The target is large ribosomal subunit protein uL18 from Silvanigrellales, or possibly one domain of it. The site is a largely helical surface that mixes charged and polar side chains with exposed leucines.

Target sequence: MYRLINRKRIRQLRKMRFWRRRSSDLTKPRLCIFKSNRHIQAQVIDDVKGIVVACASSIEADMKSTGLRGKTMALKVGSLVAERAKNAGVSSVVFDRNGFTYHGRVQVLADSAREAGLQF

The binder is a nanobody of 114 residues, with three variable loops, CDR1 to CDR3, on a supporting framework.

Starting sequence: QVQLQESGGGLVQAGGSLRLSCAASGSGDRISTAGWYRQAPGKQREFVAISHGRITEYAGSVKGRFTISRDNAKNTVYLQMNSLEPEDTAVYYCNVTIRTRFYWGQGTQVTVSA

Predicted starting complex, target first:
């Protein structure tokens, strides 16, 4: 029987490293990713005020109505969260991968947010 | 109020071409994300193409034959459909995002005869 690698522990270590680096500069909100096998969400978070400034998720009714999946859904989520952030007066963020690796849906979401004009 | 005007559909023989248009009016804001979807009778709506800035993606069944493009000055999205096949017969819908709101077109019929 093979020993399974604890993915939660590895992701927790990546999250701790991000927070270690960030603790010295909270002036920019962070664009934070949440994902599972079927869904993806992005939030723009102001850590000074402790609030979520903008959010977009694949489970929103308008998003589900598109029938998009995978990378094309990540594209739409990235575009929408960037537009919502700009509406709330945020144009520049720090990207927080939330311990996920930078590839696939995470990368597409980030590229899409940049195309919509969010700086990071 | 945002309104979408779709046009360019019709009847064409296999191997032919059509160009669909979807023009947005009633808002001073530009289209951010634009896409084309299609639904054949008795089937679920399926993704065809999406455009966001310099990023484009296509459904595998249309890649190489269809091209999404847009004219930001006219706030209009296009779908150039080449090498059409009978399997492309469907009602085609545009979907656009302006600011943070989604809008669907009314649909335009494309019929490809053998």
């Amino acid at each position: 029987m093979y020993r399974l690698i604890n993915r939660k522990r590895i992701r927790q270590l990546r999250k701790m490293r991000f927070w270690r680096r960030r603790s010295s500069d909270l002036t920019k909100p962070r664009l934070c990713i949440f994902k599972s096998n079927r869904h993806i969400q992005a939030q723009v978070i102001d850590d000074v005020k402790g609030i979520v400034v903008a959010c977009a998720s694949s489970i929103e009714a308008d998003m589900k109505s598109t029938g998009l999946r995978g990378k094309t859904m990540a594209l739409k989520v990235g575009s929408l969260v960037a537009e919502r952030a700009k509406n709330a007066g945020v144009s520049s963020v720090v990207f927080d991968r939330n311990g996920f690796t930078y590839h696939g849906r995470v990368q597409v979401l980030a590229d899409s947010a940049r195309e919509a004009g969010l700086q990071f | 109020q945002v309104q979408l005007q779709e046009s360019g559909g019709g009847l064409v023989q296999a191997g032919g071409s059509l160009r669909l248009s979807c023009a947005a009016s009633g808002s001073g804001d530009r289209i951010s994300t634009a896409g084309w979807y299609r639904q054949a009778p008795g089937k679920q709506r399926e993704f065809v193409a999406i455009s966001h800035g310099r990023i484009t993606e296509y459904a595998g069944s249309v890649k190489g034959r269809f091209t999404i493009s847009r004219d930001n000055a006219k706030n209009t999205v296009y779908l150039q459909m080449n090498s059409l096949e009978p399997e492309d017969t469907a009602v085609y819908y545009c979907n656009v995002t302006i600011r943070t709101r989604f809008y669907w077109g009314q649909g335009t019929q494309v019929t490809v005869s053998a």

Residues are numbered sequentially along each chain, not by an antibody scheme. On the target, the site takes in helical stretches from Asp62 to Thr66, Lys71 to Asn87 and Asp111 to Ala116, plus the loop residue Leu68. Every structure and outcome here is a model's computed view of the interface, and none is a laboratory measurement. Each variant is compared with its parent, the best design up to that point, and all mutations are in the binder.

What does Ser32Thr do in CDR1?

Prediction: Computed binding goes down. Ser32 only grazes the target's Ser79 and Glu83, and threonine does the same with an added methyl group. The binder's Ile50 gains contact with target Lys76, so the contacts offer no clear reason for the decline.

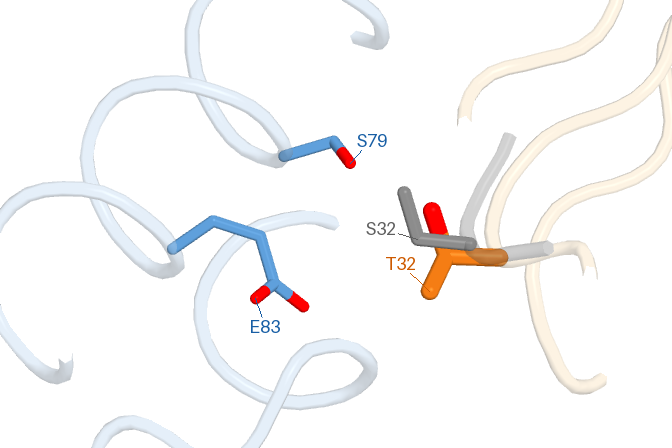
Ser32Thr is shown near Ser79 and Glu83, with the old side chain gray, the new one orange and the target's residues blue. Dashes in these pictures mark polar contacts in a single prediction; the text goes by what most predictions agree on, which may be fewer bonds.

How does Thr33Gln fare, one position along?

Prediction: Computed binding goes down sharply. Thr33 rests against the target's Lys76 and hydrogen-bonds to Ser79, whereas the variant cannot be placed on the target with confidence. Glutamine can also form hydrogen bonds, but it is probably too long for a position so close to the helix.

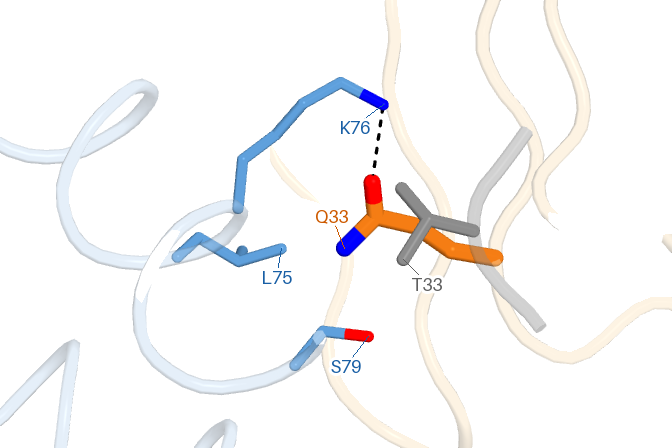
Thr33Gln is shown with target residues Leu75, Lys76 and Ser79.

In CDR2, what comes of His52Lys?

Prediction: There is a large drop in computed binding, and no reliable pose emerges. His52 lies against the target's Leu75, Ser79, Ser112, Glu115 and Ala116, hydrogen-bonding to both the side chain and backbone of Ser112. Lysine might seem a good partner for Glu115, but a flexible, charged chain is unlikely to reproduce the fit of a flat polar ring.

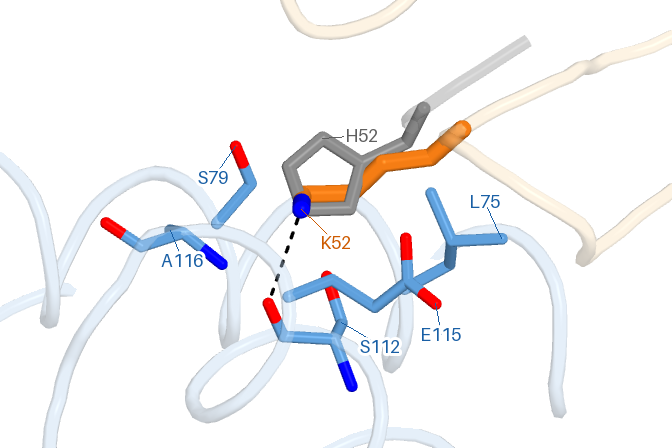
His52Lys is shown among target residues Leu75, Ser79, Ser112, Glu115 and Ala116.

What if Arg54Lys, Thr97Ala and Arg99Gly are made together?

Prediction: Computed binding falls a long way, leaving the placement uncertain. In the parent, Arg54 of CDR2 forms a salt bridge with target Glu115. In CDR3, Thr97 hydrogen-bonds to target Lys76, while Arg99 brushes Glu83 and Asn87. Lysine keeps the charge but changes its geometry, alanine removes a hydroxyl, and glycine loosens the loop. Any of these could contribute.

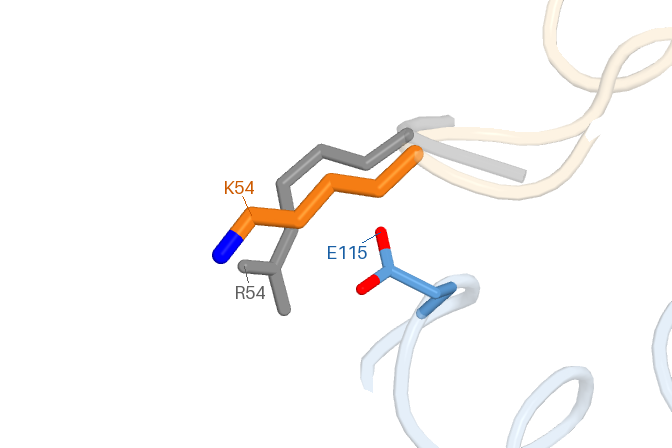
Arg54Lys is shown beside the target's Glu115.

Where does Phe102Ile, in CDR3, leave the design?

Prediction: Computed binding stays about level, and the parent is kept. Phe102 touches the target's Asp62, Met63, Lys76 and Leu80, and isoleucine retains all but Leu80. Nearby, the binder's Thr100 trades contact with target Glu83 for Asn87 and gains a backbone hydrogen bond to Arg84, while binder Trp104 gains a hydrogen bond to Ser65. An aromatic ring appears dispensable at 102.

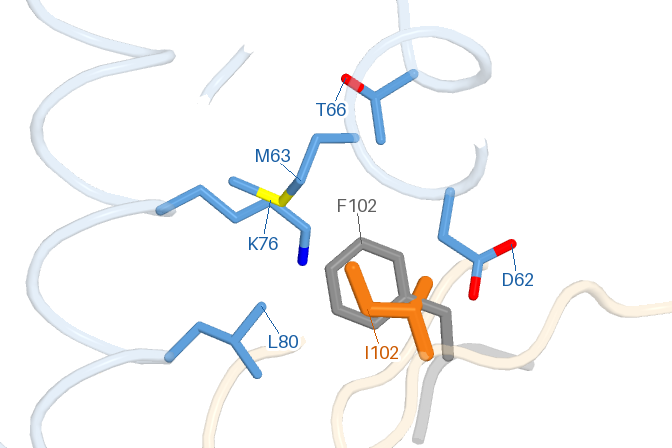
Phe102Ile is shown with target residues Asp62, Met63, Thr66, Lys76 and Leu80.

And Phe102Tyr, at the same position?

Prediction: Down goes computed binding, by a wide margin. Tyrosine adds only a hydroxyl to the ring, yet the model no longer settles on a pose. The space among the target's Asp62, Met63, Lys76 and Leu80 may lack room for a longer rigid group, or a well-placed partner for its polar tip.

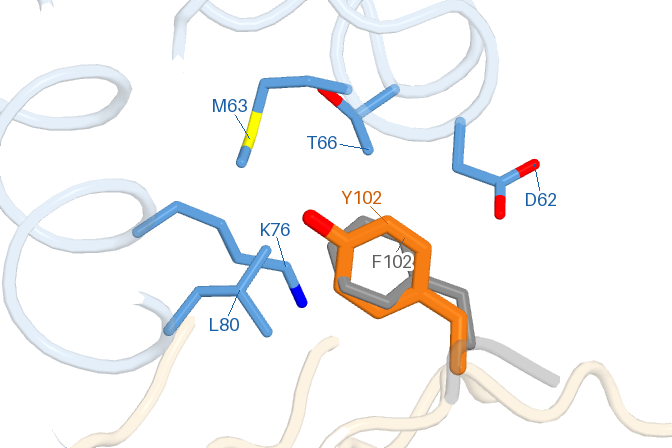
Phe102Tyr is shown against target residues Asp62, Met63, Thr66, Lys76 and Leu80.

What is the joint effect of Ser32Glu, Thr33Gly and Ile50Val?

Prediction: Computed binding drops heavily, with no dependable complex to inspect. Glutamate at 32 would bring a negative charge near the target's Glu83. Glycine removes the side chain that meets target Lys76 and Ser79, and valine shortens the CDR2 residue resting on Leu75. Each is a plausible cost, but this variant cannot separate them.

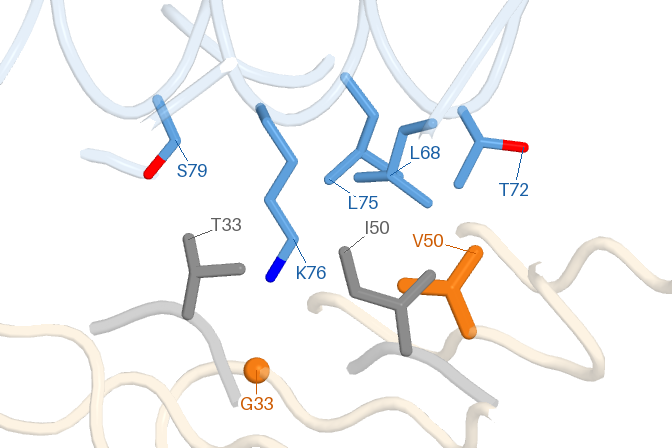
Ile50Val and Thr33Gly are shown with target residues Leu68, Thr72, Leu75, Lys76 and Ser79.

How about Ile50Val combined with Ile55Leu and Phe102Asp?

Prediction: The combination sends computed binding far down, and its pose is unresolved. Both parent isoleucines cover the target's Leu75, with Ile55 also reaching Asp111 and Glu115, so the two mutations reshape a shared nonpolar patch. Aspartate at 102 would put an acid near target Asp62 in place of a hydrophobic ring. Poorer packing, repulsion or both may be responsible.

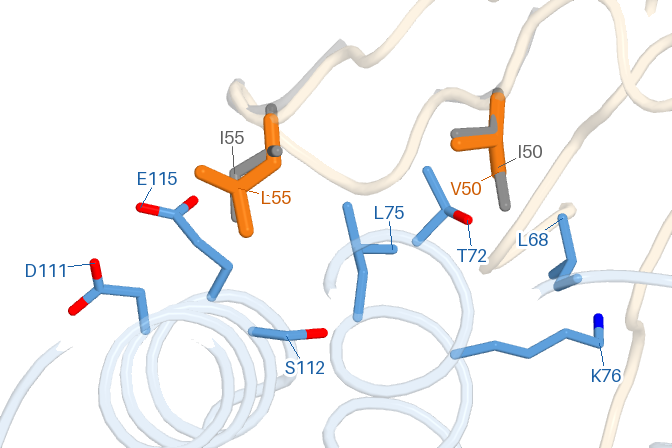
Ile55Leu and Ile50Val are shown with target residues including Thr72, Leu75, Asp111 and Glu115.

What follows from Ile50Phe, Glu57Asn and Phe102Ile?

Prediction: Computed binding suffers a steep decline, and the model finds no convincing arrangement. Phe102Ile was neutral alone, so suspicion falls on the CDR2 mutations or on the combination. Phenylalanine at 50 may crowd the target's Leu75, while asparagine at 57 shortens and neutralizes a side chain that lay against target Thr72.

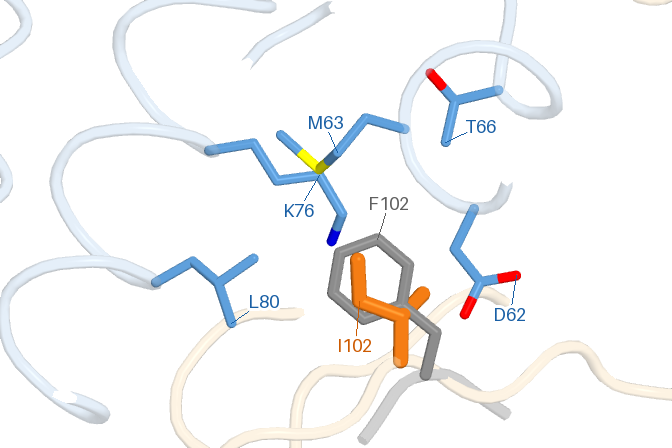
Phe102Ile is shown near target residues Asp62, Met63, Thr66, Lys76 and Leu80.

Back in CDR1, what does Thr33Lys bring?

Prediction: It takes computed binding down severely. With no trustworthy pose, we can only reason from the parent, where threonine sits close to the target's Lys76 and Ser79. Lysine is long, like the glutamine tried earlier, and would also set a positive charge beside that of Lys76.

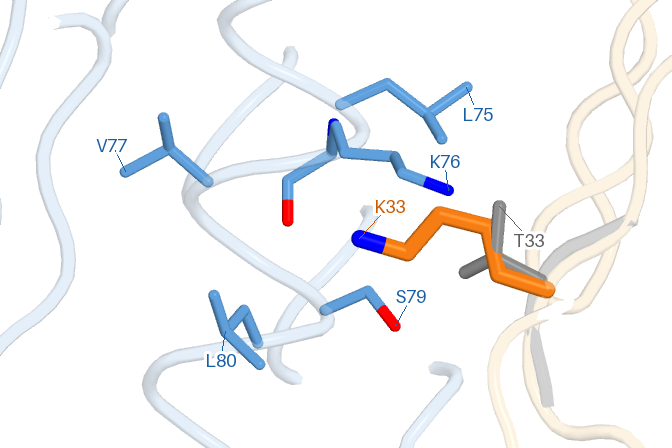
Thr33Lys is laid onto the parent's pose, with target residues Leu75, Lys76, Val77, Ser79 and Leu80.

What happens with Gly53Leu in CDR2?

Prediction: Computed binding ends up much lower, and the binder's position becomes doubtful. Gly53 makes only glancing contact with target Glu115, but it lies between His52 and Arg54, which both engage that helix. Leucine could collide with the target or disfavor a backbone turn that glycine adopts easily.

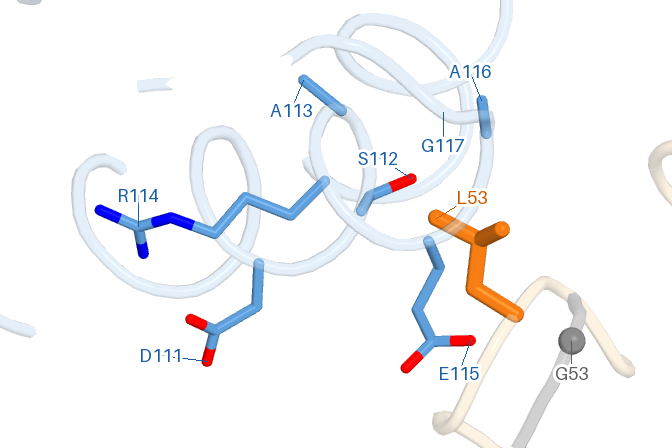
Gly53Leu is laid onto the parent's pose, beside the target stretch from Asp111 to Gly117.

What should we expect from Ser32Lys?

Prediction: A major fall in computed binding results, again without a credible pose. Ser32 sits at the edge of the target's Ser79 and Glu83, where lysine could in principle pair with the acid. Since threonine also did worse, small size may matter more here than complementary charge.

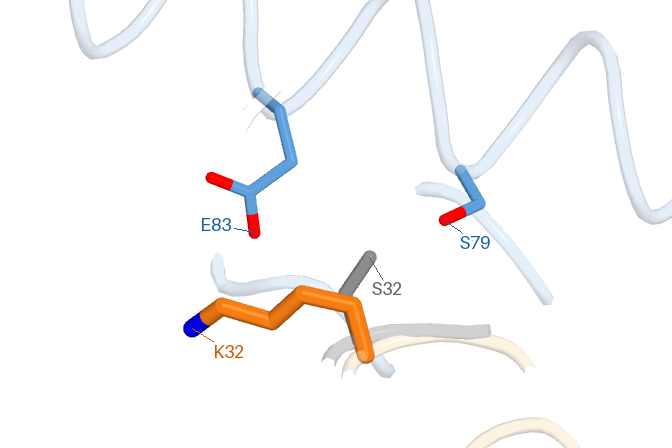
Ser32Lys is shown near the target's Ser79 and Glu83.

How does the design respond to Phe102Met?

Prediction: Computed binding goes up sharply, and this variant becomes the parent. Methionine keeps contact with the target's Asp62 and adds Thr66, while giving up Met63, Lys76 and Leu80. The binder's Ile50 now reaches target Lys76. A slender, flexible, nonpolar chain may settle here more comfortably than a ring or branched isoleucine, although the contacts alone do not explain so large a gain.

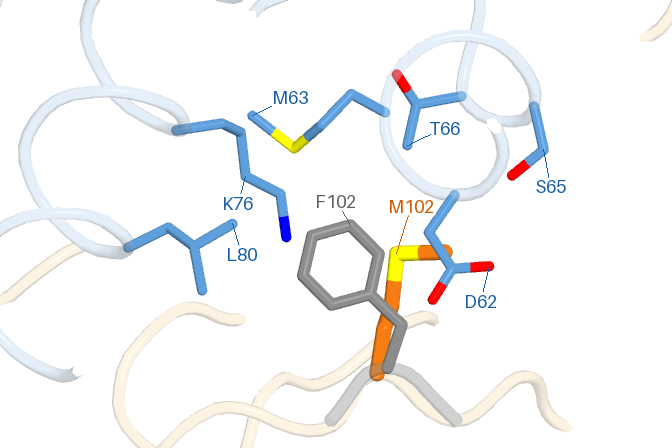
Phe102Met is shown with target residues Asp62, Met63, Ser65, Thr66, Lys76 and Leu80.

With Met102 in place, what does Arg99Asn do in CDR3?

Prediction: Computed binding rises, so Asn99 is carried forward. Arginine merely skimmed the target's Glu83 and Asn87, whereas asparagine hydrogen-bonds to Asn87. The binder's Ser32 switches its hydrogen bond from target Ser79 to Glu83, and the backbone of binder Thr100 also bonds to Glu83. A smaller, neutral side chain may let the loop sit better against this helix.

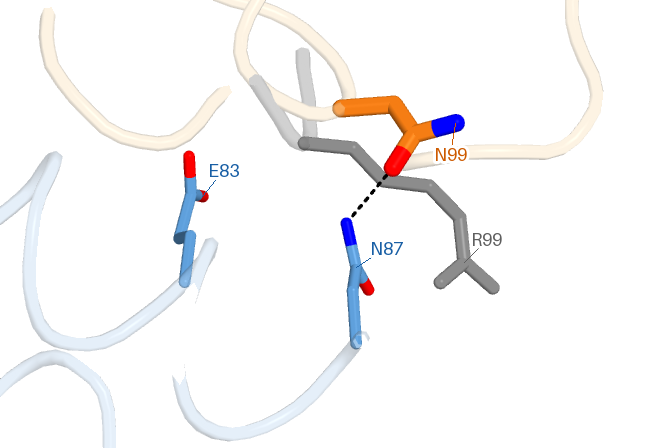
Arg99Asn is shown with the target's Glu83 and Asn87.

What about Thr97Asp, in the same loop?

Prediction: Computed binding is essentially unchanged, and the parent stays. A hydrogen bond to target Lys76 becomes a salt bridge. Meanwhile the binder's Thr33 shifts its hydrogen bond from Lys76 to Ser79 and loses touch with Leu75, and binder Ser32 lets go of Glu83. These losses may offset the new charge pair.

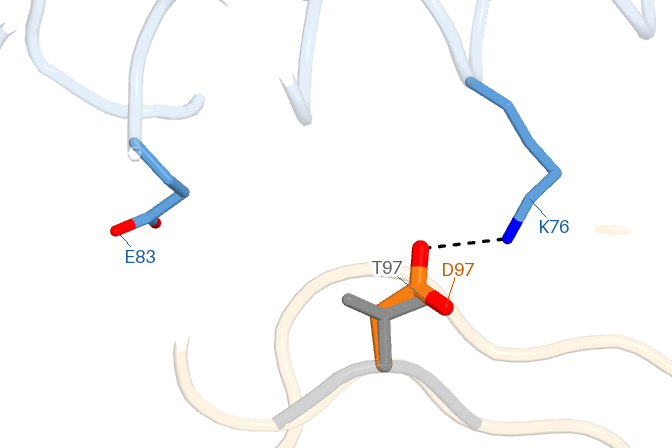
Thr97Asp is shown with the target's Lys76 and Glu83.

What if Thr33Val, Thr97Asp and Asn99Gln arrive together?

Prediction: Up goes computed binding, and all three mutations pass into the new parent. Val33 lies against the target's Leu75 and Lys76, giving up threonine's hydrogen bond, while Asp97 forms the salt bridge with Lys76. Gln99 loses the bond to target Asn87 and only brushes Glu83, whose hydrogen bonds with binder Ser32 and Thr100 also disappear.

Valine is about the size of threonine, so it may supply nonpolar packing without crowding while aspartate satisfies the lysine's charge. That remains an inference, since Thr97Asp was neutral alone and neither other mutation is tested separately.

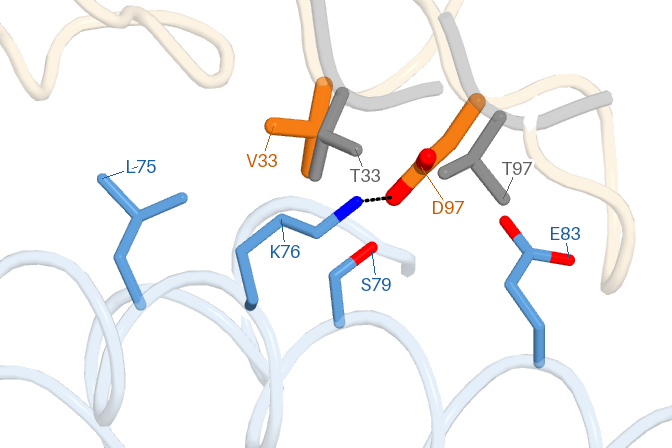
Thr33Val and Thr97Asp are shown with target residues Leu75, Lys76, Ser79 and Glu83.

On this background, how does Ile50Tyr fare?

Prediction: Computed binding goes down a great deal. Ile50 touches the target's Thr72, Leu75 and Lys76, and tyrosine keeps Thr72 and Leu75 but loses Lys76. The binder's Glu57 comes off Thr72, its Ile55 leaves Ser112, and its Arg45 loses a hydrogen bond to the backbone of Ser65. New contacts, including binder Asn95 and Met102 with Lys76, do not compensate. The bulky ring seems to shift the fit across the interface.

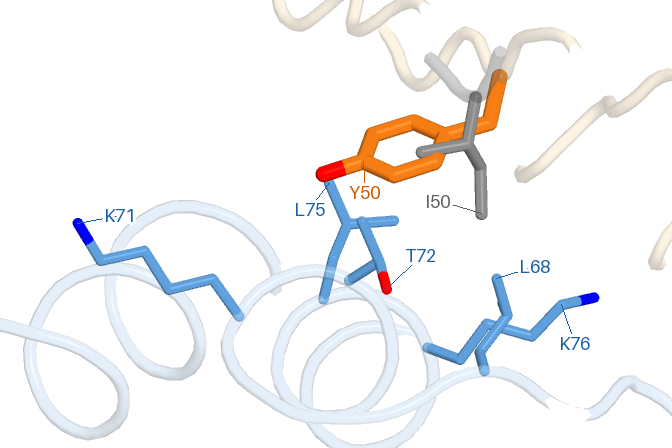
Ile50Tyr is shown with target residues Leu68, Lys71, Thr72, Leu75 and Lys76.

What comes of Val33His, His52Leu and Met102Gln?

Prediction: Computed binding plunges, and no pose can be trusted. Histidine adds bulk at 33, against the target's Leu75 and Lys76. Leucine at 52 cannot make the side-chain hydrogen bonds to target Ser112, and glutamine puts a polar amide where methionine met Asp62 and Thr66. Their separate costs are unknown.

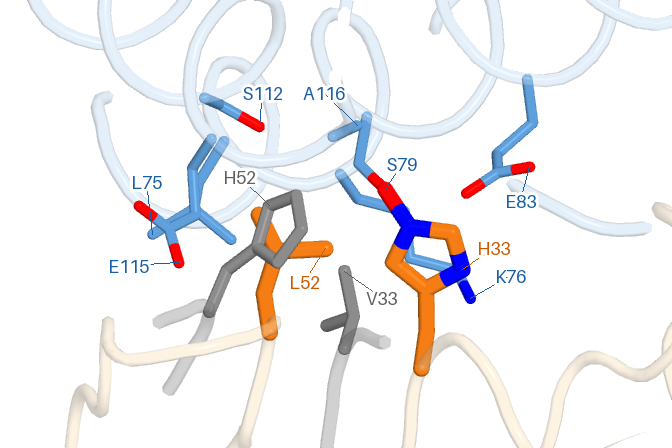
His52Leu and Val33His are shown with target residues including Leu75, Lys76, Ser79, Ser112 and Glu115.

The best design overall carries Thr33Val, Thr97Asp, Arg99Gln and Phe102Met relative to the start. Its computed binding is far higher, and its interface is predicted with confidence.

Final sequence: QVQLQESGGGLVQAGGSLRLSCAASGSGDRISVAGWYRQAPGKQREFVAISHGRITEYAGSVKGRFTISRDNAKNTVYLQMNSLEPEDTAVYYCNVDIQTRMYWGQGTQVTVSA

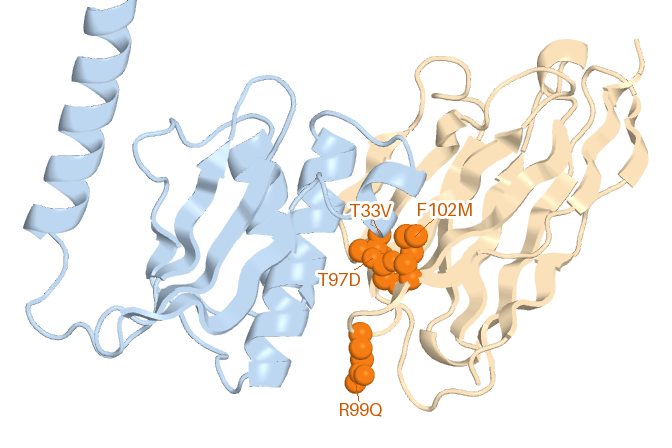
The whole final complex is shown with the target pale blue, the binder pale orange and the side chains that differ from the start as orange spheres.

What, then, does this target want from a binder? The predictions favor compact nonpolar side chains around its Leu75 and Lys76, supplied by the binder's Val33, Ile50 and Ile55, with Asp97 meeting the lysine's charge in that setting. At the target's Ser112 and Glu115, they favor keeping the polar ring of His52, the flexibility of Gly53 and the salt bridge from Arg54. Near target Asp62 and Thr66, flexible, nonpolar Met102 gives the largest computed gain. A neutral amide appears to suit binder position 99, beside Thr100, which rests on target Leu80, Glu83 and Arg84. The framework's Tyr37, Arg45, Phe47 and Trp104 complete the modelled interface along target Ser65 to Thr72, though none is varied here.

The predictions argue against enlarging binder Ser32 or Gly53, against long side chains at 33, against lysine at 52 and against tyrosine at 50 or 102. On this surface, they favor a close fit of shape over extra bulk or a charge added simply because an opposite one lies nearby.